Biochemist: The target is human FAM3C: QVFEIKMDASLGNLFARSALDTAARSTKPPRYKCGISKACPEKHFAFKMASGAANVVGPKICLEDNVLMSGVKNNVGRGINVALANGKTGEVLDTKYFDMWGGDVAPFIEFLKAIQDGTIVLMGTYDDGATKLNDEARRLIADLGSTSITNLGFRDNWVFCGGKGIKTKSPFEQHIKNNKDTNKYEGWPEVVEMEGCIPQKQD

The starting nanobody is: QWQLVESGGGLVQAGGSLRLSCTASGFTVSKHPMGWYRQTAGNEREWVAFILRGGDTIYADSVKGRFTISRDNAKNTVYLQMNSLKPEDTAVYYCAAKRPDSYKFSWGQGTPVTVSS

This is the structural model for those sequences.
């Protein structure tokens, strides 16, 4: 069965601040999985992710309260950082990073081609994700549901959640361009964060 | 061998201040990005602040305006000045040094900070 992800745009807009102001006098907000701002609906996986900040704070990828990749785990690196999860169960399948400044794009293309239908794909940049990308790699990522990958440039910050077999573009994507006049850090834009609820694959 | 030793942690009342120190050996702090992380019970460490090779600083939103990272190159030491402390700042604080070429960190052993109500 072809994996069908219906990533509802309303769930992709969960960056909106919660309007659920509980009136408890000593209110600590409820804690939701991965620290997102609200609980996900049934048959959804909670996620939260952030790009790297400059070349010093690594990206972080959390799925269902499981931190898959982070600087603390020492499993992130320069380039594009990828976590794969089973779309039905949310089980982590792999975590890898591909140096797109000094490395080789061919292993990344092989990795992308090997992703099985029904896999959730989470990606975040660290430092530079674009220098070694070529048209083939960009097309493979666009096929996972990315809109912004065709325009990803040197030291842009980018986070994306898509899927192998997705039928529409993913609503889970944020992209900040590297621009000398607007960068928050010398040489890099501000960190980009994203959270949301990923529909579980149904049989 | 790169070594990082934190000190200056302790108990402080909310609204108070502490200054953490991280003394490095085996490398020169001004040649590497240096930073601070913190960890609460049951959670993964989270970044707090970094000072880059050129001296520029970056801060997590939760501490911006209250914490200041700095360094003293003569003492090979990095500081975290923590002002207006809140109970939520209670954590073990870790010094981190970014290693060249691998985007990995070397870590100190941590210094506990408790902020009481």
């Amino acid at each position: 069965q072809v994996f069908e992800i219906k990533m509802d745009a309303s769930l992709g807009n969960l960056f909106a601040r919660s309007a659920l102001d509980t009136a408890a006098r000593s209110t600590k907000p409820p804690r939701y999985k991965c620290g997102i701002s609200k609980a996900c609906p049934e048959k959804h996986f909670a996620f939260k992710m952030a790009s790297g900040a400059a070349n010093v704070v690594g990206p972080k990828i959390c799925l269902e309260d499981n931190v898959l990749m982070s600087g603390v785990k020492n499993n992130v690196g320069r380039g594009i950082n990828v976590a794969l999860a089973n779309g039905k169960t949310g089980e982590v399948l792999d975590t890898k990073y591909f140096d797109m400044w000094g490395g080789d794009v061919a292993p990344f293309i092989e990795f992308l081609k090997a992703i099985q239908d029904g896999t959730i794909v989470l990606m975040g940049t660290y430092d530079d994700g674009a220098t070694k990308l070529n048209d083939e790699a960009r097309r493979l990522i666009a096929d996972l549901g990315s809109t912004s990958i065709t325009n990803l440039g040197f030291r842009d910050n980018w986070v994306f959640c898509g899927g192998k077999g997705i039928k529409t573009k993913s609503p889970f994507e944020q992209h900040i361009k590297n621009n000398k006049d607007t960068n928050k850090y010398e040489g890099w834009p501000e960190v980009v964060e994203m959270e949301g609820c990923i529909p579980q694959k149904q049989d | 061998q790169w070594q990082l030793v934190e000190s200056g942690g302790g108990l402080v009342q909310a609204g108070g201040s502490l200054r953490l120190s991280c003394t490095a050996s085996g490398f020169t702090v001004s040649k590497h990005p240096m930073g601070w992380y913190r960890q609460t019970a049951g959670n993964e460490r989270e970044w707090v602040a970094f000072i880059l090779r050129g001296g520029d600083t970056i801060y997590a939103d939760s501490v911006k305006g209250r914490f200041t990272i700095s360094r003293d190159n003569a003492k090979n030491t990095v500081y975290l000045q923590m002002n207006s402390l809140k109970p939520e700042d209670t954590a073990v604080y870790y010094c981190a040094a970014k290693r060249p070429d691998s985007y990995k960190f070397s870590w100190g052993q941590g210094t506990p900070v408790t902020v009481s109500s």

Where do they meet?

Structural biologist: All structures and binding outcomes here are computed, not measured. Numbering runs sequentially along each chain, without an antibody scheme. The site is mostly loops. Binder Pro33, Trp47, Phe50, Leu52 and Lys98 gather around target Val56 and Val57, while the binder's framework residues Tyr37, Glu44, Arg45 and Trp107 surround Val72 on a target helix. CDR3 reaches target Asn55, Asn74, Arg78, Tyr126 and Asp127.

Biochemist: What happens with Lys98Gln and Phe105Leu together in CDR3?

Structural biologist: This candidate is a far better predicted binder and becomes the current lead. Lys98 rests against target Val56, whereas Gln98 hydrogen-bonds to target Tyr126 and the Asn55 backbone. Phe105 only grazes the surface, while Leu105 makes a backbone hydrogen bond to target Asn74. A neutral amide and a smaller hydrophobe may let CDR3 settle against these polar groups, though the credit cannot be divided.

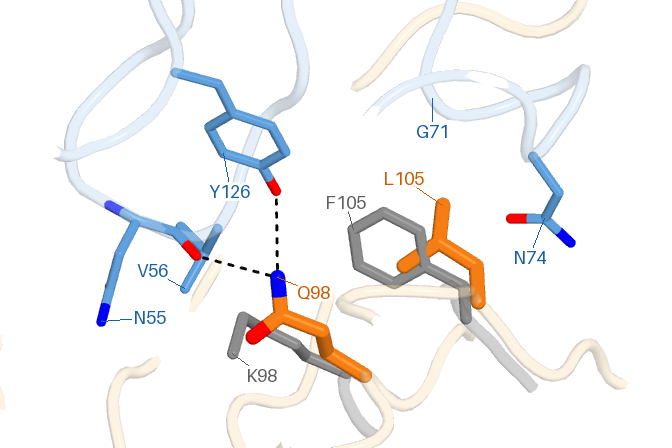
Lys98Gln and Phe105Leu near target Asn55, Val56, Asn74 and Tyr126, with old side chains gray, new ones orange and target residues blue. Dashes in these pictures mark polar contacts in a single prediction; a bond that most other predictions lack is treated as absent in the text.

Biochemist: And Ser102Tyr, in the same loop?

Structural biologist: It ranks worse, so serine stays. Serine brushes target Val76, and the much larger ring only skims Val76, Gly77 and Tyr97. Binder Lys104 gains a hydrogen bond to target Tyr97, but binder Gln98 loses its bond to target Tyr126, suggesting that the bulk disturbs the loop.

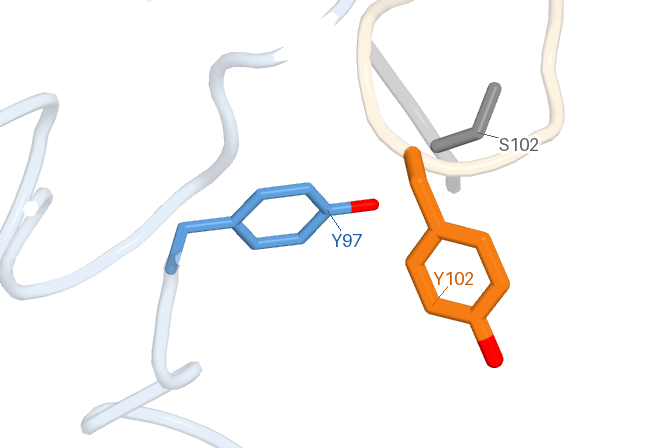
Ser102Tyr with target Tyr97.

Biochemist: What about Leu52Gln in CDR2?

Structural biologist: The ranking hardly moves, and the current lead stands. Leucine's packing against target Val56 gives way to a hydrogen bond with Asn55, apparently an even trade.

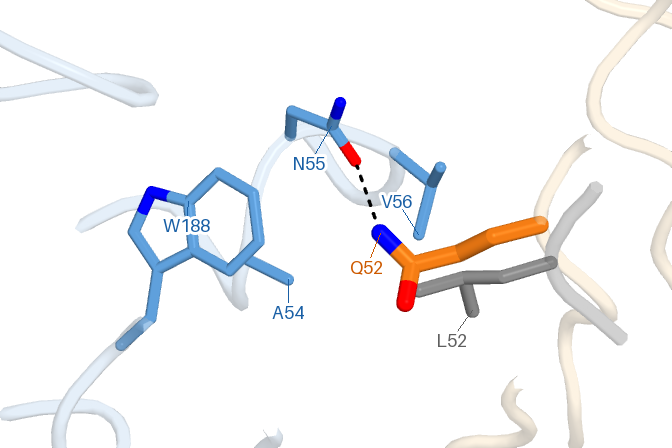
Leu52Gln with target Ala54, Asn55, Val56 and Trp188.

Biochemist: Suppose CDR3 takes both Tyr103Phe and Leu105Phe?

Structural biologist: That is a poorer predicted binder, and neither replacement is kept. Phe103 still lies against target Asn55, Arg78 and Tyr126 but lacks the hydroxyl that bonds to Asp127. Phe105 retains the backbone bond to target Asn74 and adds contact with Gly71. New framework contacts also appear near the target's N-terminus. This pair alone cannot show which replacement is responsible.

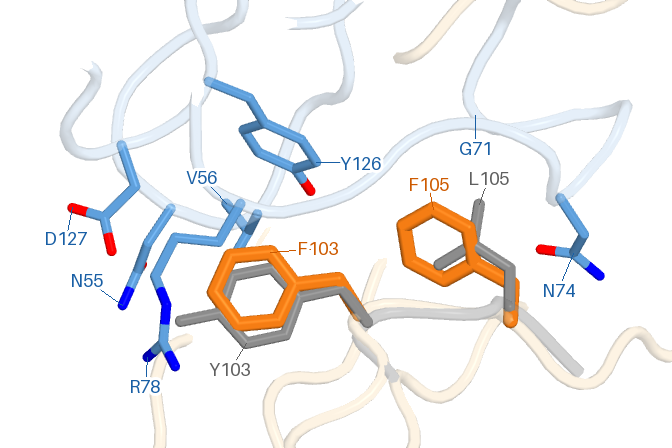
Tyr103Phe and Leu105Phe near target Asn55, Gly71, Asn74 and Asp127, with the old binder overlaid on the new pose.

Biochemist: How does Leu52Met fare?

Structural biologist: It ranks slightly better and is carried forward. Both side chains lean on target Val56. Flexible methionine might fit more comfortably, but the contacts show no difference.

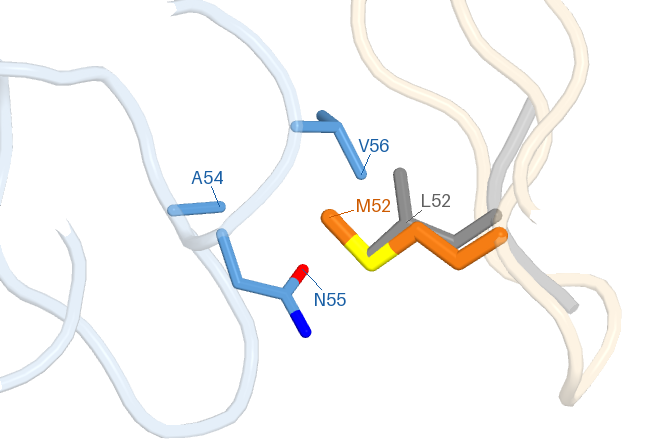
Leu52Met with target Ala54, Asn55 and Val56.

Biochemist: And Gly54Arg, also in CDR2?

Structural biologist: Predicted binding is about the same, so glycine remains. Neither residue holds a lasting contact with the target. Framework hydrogen bonds to target Arg31 appear elsewhere, without evident benefit.

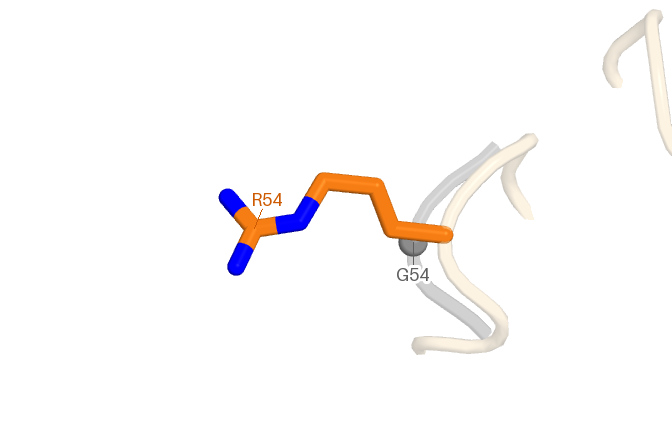
Gly54Arg, with no target residue near enough to draw.

Biochemist: What does Ser102Thr do in CDR3?

Structural biologist: It ranks level with the current lead, which stays. Both small hydroxyl side chains just brush target Val76, Gly77 and Tyr97, so the added methyl seems to find little to grip.

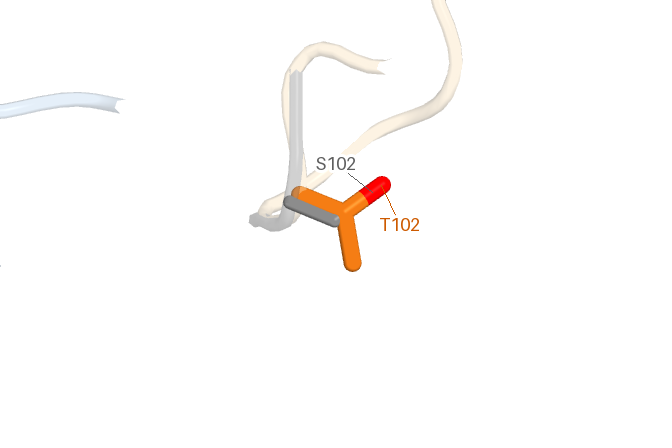
Ser102Thr, with no target residue within drawing range.

Biochemist: And Ser102Thr combined with Lys31Ser in CDR1?

Structural biologist: The pair is a slightly better predicted binder, and both replacements enter the current lead. Position 102 keeps its glancing contacts, and neither lysine nor serine at 31 steadily engages the target. Since Ser102Thr alone is neutral, the gain presumably comes from Lys31Ser or the combination, but the contacts do not explain it.

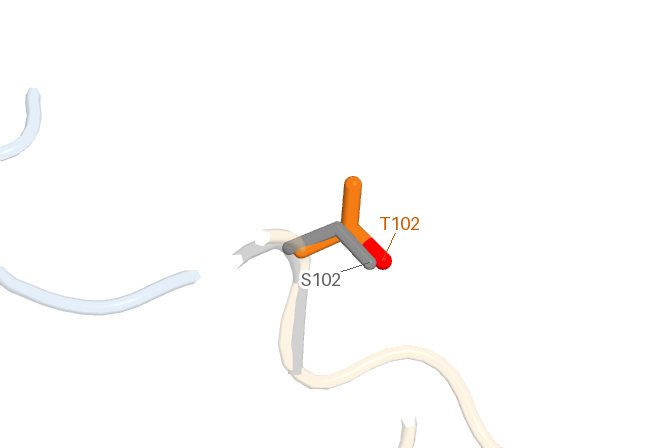
The Ser102Thr replacement of this pair, with no target residue close enough to show.

Biochemist: What about Lys104Leu in CDR3?

Structural biologist: It is predicted to destabilize the complex, so lysine stays. Leucine still touches target Asn74 but loses the hydrogen bond to its backbone, and binder Tyr103 loses packing against target Asp127. This polar spot probably favors a side chain that can donate a hydrogen bond.

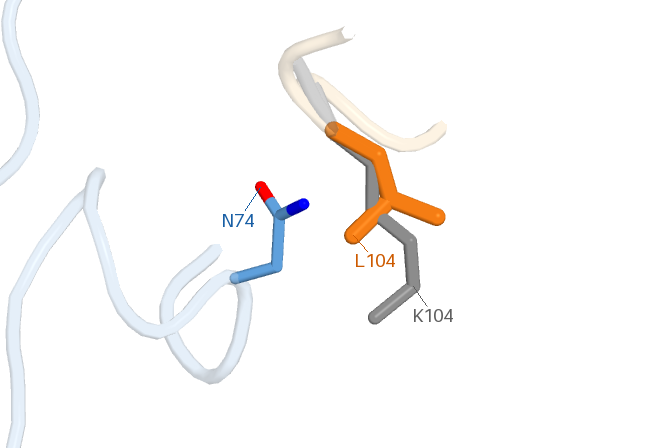
Lys104Leu with target Asn74.

Biochemist: What if Met52Leu restores the original CDR2 residue?

Structural biologist: The candidate ranks about the same, and methionine is retained. Either residue covers target Val56, so methionine's earlier edge looks marginal.

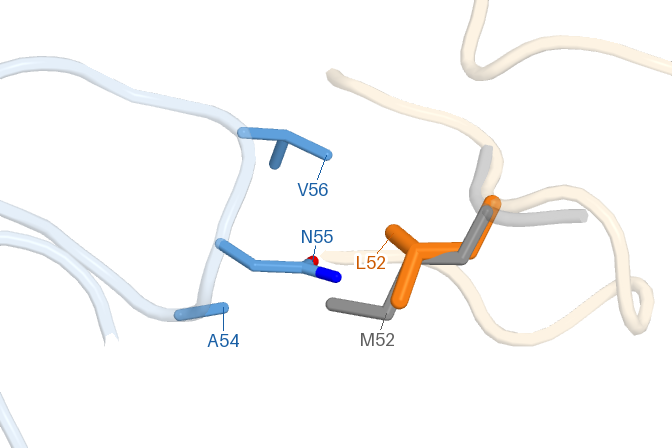
Met52Leu with target Ala54, Asn55 and Val56.

Biochemist: How about Thr102Met?

Structural biologist: It ranks far worse and is dropped. Where threonine makes only light contact, methionine presses against target Tyr97 and Asp99. Meanwhile binder Tyr37 and Glu44 lose their packing against target Val72, and Glu44 loses its hydrogen bond to target Ser70. The longer side chain may tilt the framework away from the helix.

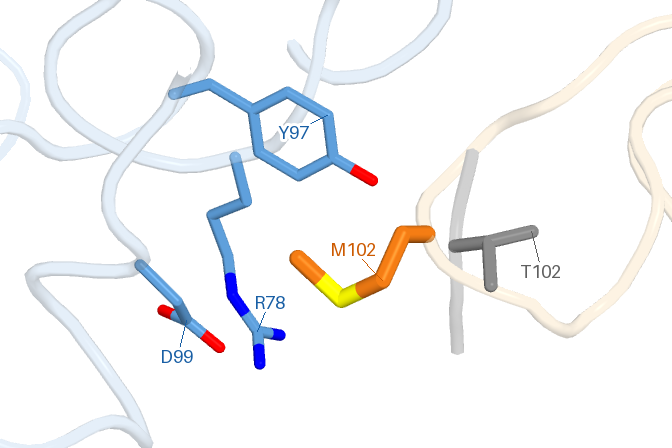
Thr102Met with target Arg78, Tyr97 and Asp99.

Biochemist: And Tyr103Phe by itself?

Structural biologist: Predicted binding is essentially unchanged, and tyrosine stays. The hydrogen bond to target Asp127 goes, but the ring still nestles against Asn55, Arg78, Tyr126 and Asp127, so the hydroxyl appears dispensable. That points toward Leu105Phe, or the combination, as the cost in the earlier pair, although the current lead has changed since.

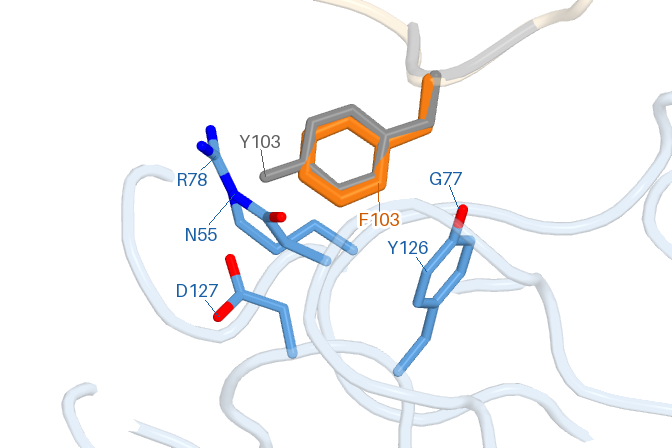
Tyr103Phe with target Asn55, Arg78, Tyr126 and Asp127.

Biochemist: What comes of Asp56Ser in CDR2?

Structural biologist: It makes no real difference to the ranking and is not adopted. Binder Asp56 sits near target Glu186, another negative charge, and serine replaces that pairing with a hydrogen bond. Water may already soften the repulsion, or the accompanying loss of packing between binder Tyr103 and target Asp127 may offset any gain.

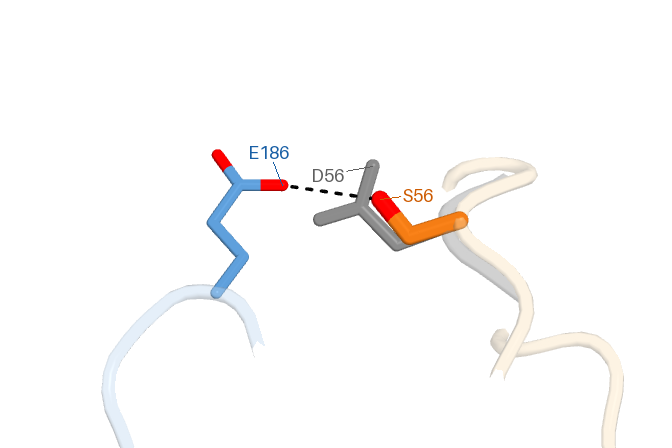
Asp56Ser with target Glu186.

Biochemist: And Arg99His in CDR3?

Structural biologist: This is predicted to stabilize the complex slightly, and it joins the current lead. Neither residue has a persistent partner on the target, so direct contacts offer no explanation.

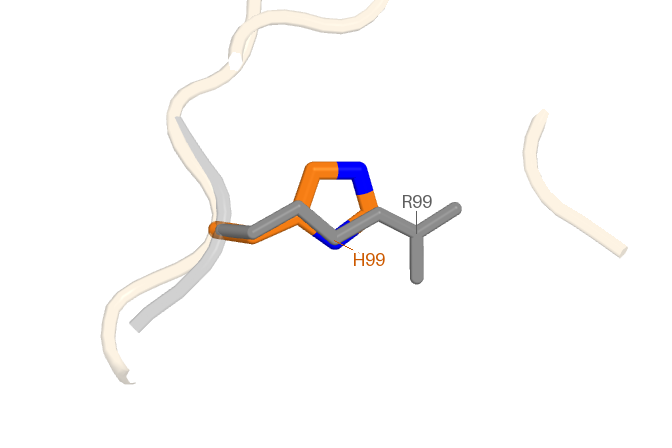
Arg99His, with the old binder overlaid on the new pose and no target residue near enough to draw.

Biochemist: What does Gln98Phe do next door?

Structural biologist: It gives a far poorer predicted binder, so glutamine stays. Gln98 contacts target Val56 and hydrogen-bonds to Tyr126 and the Asn55 backbone. With phenylalanine, the binder cannot be placed reliably, so its new contacts are unknown. Plausibly, a bulky ring unable to form those bonds does not suit this spot.

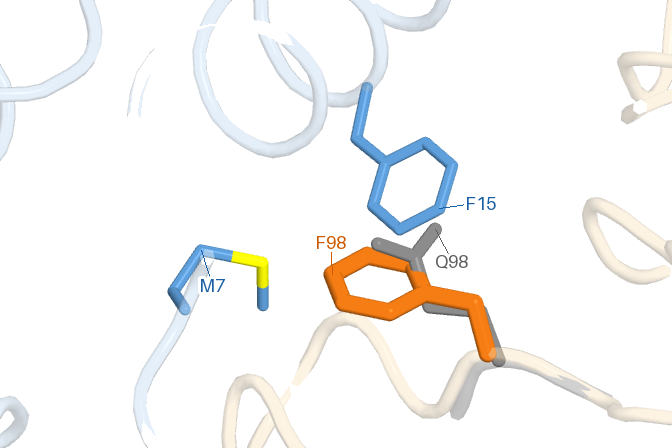
Gln98Phe with target Met7 and Phe15, the old binder overlaid on the new pose.

Biochemist: And Met52His in CDR2 with Leu105Glu in CDR3?

Structural biologist: Together they rank far worse, and both are discarded. His52 keeps the contact with target Val56 and adds a hydrogen bond to Asn55, while Glu105 keeps the backbone bond to target Asn74. However, binder Lys104 loses its hold on target Asn74, and binder Asp61 loses its salt bridge to target Lys184. The new negative charge may unsettle CDR3, but neither replacement is tested alone.

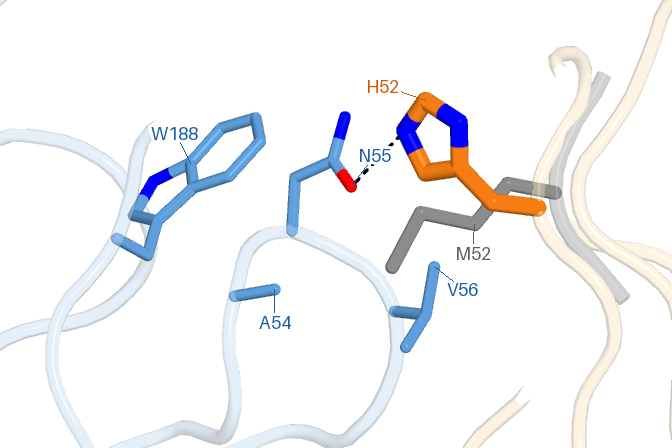
Met52His with target Ala54, Asn55, Val56 and Trp188.

Biochemist: Which design comes out best overall?

Structural biologist: The one carrying Lys31Ser, Leu52Met, Lys98Gln, Arg99His, Ser102Thr and Phe105Leu. It ranks far better than the start, and its interface is predicted with confidence. Its sequence is: QWQLVESGGGLVQAGGSLRLSCTASGFTVSSHPMGWYRQTAGNEREWVAFIMRGGDTIYADSVKGRFTISRDNAKNTVYLQMNSLKPEDTAVYYCAAQHPDTYKLSWGQGTPVTVSS

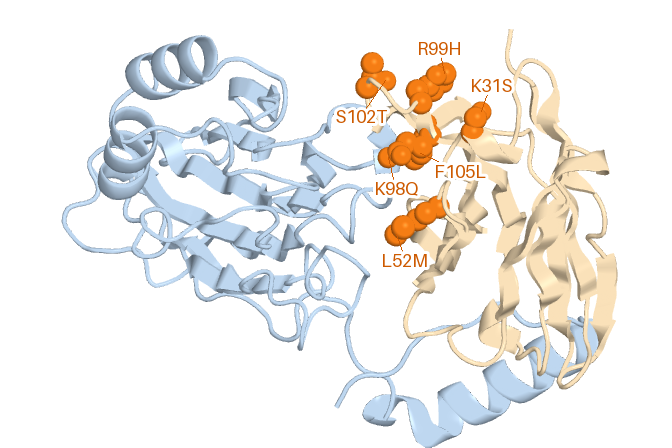
The whole final complex, with the target pale blue, the binder pale orange and side chains that differ from the start as orange spheres.

Biochemist: So what does this target want from a binder?

Structural biologist: The predictions favor hydrophobic cover for its valines, with polar contacts alongside. Binder Pro33, Trp47, Phe50, Met52 and Ile58 cover target Val56 and Val57, while binder Tyr37, Glu44, Arg45 and Trp107 enclose target Val72. Binder Glu44 and Asp61 form salt bridges to target Lys60 and Lys184, respectively.

In CDR3, they favor glutamine at 98 to bond with target Asn55 and Tyr126, and lysine at 104 with leucine at 105 to engage target Asn74. Either tyrosine or phenylalanine serves at binder position 103, and position 52 accepts methionine, leucine or glutamine.

They disfavor a large side chain at binder position 102, where serine or threonine fits, and hydrophobic replacements for the hydrogen-bonding residues at 98 and 104. His52 paired with Glu105 is also best avoided. In these models, a new local contact is worth little if established contacts elsewhere come loose.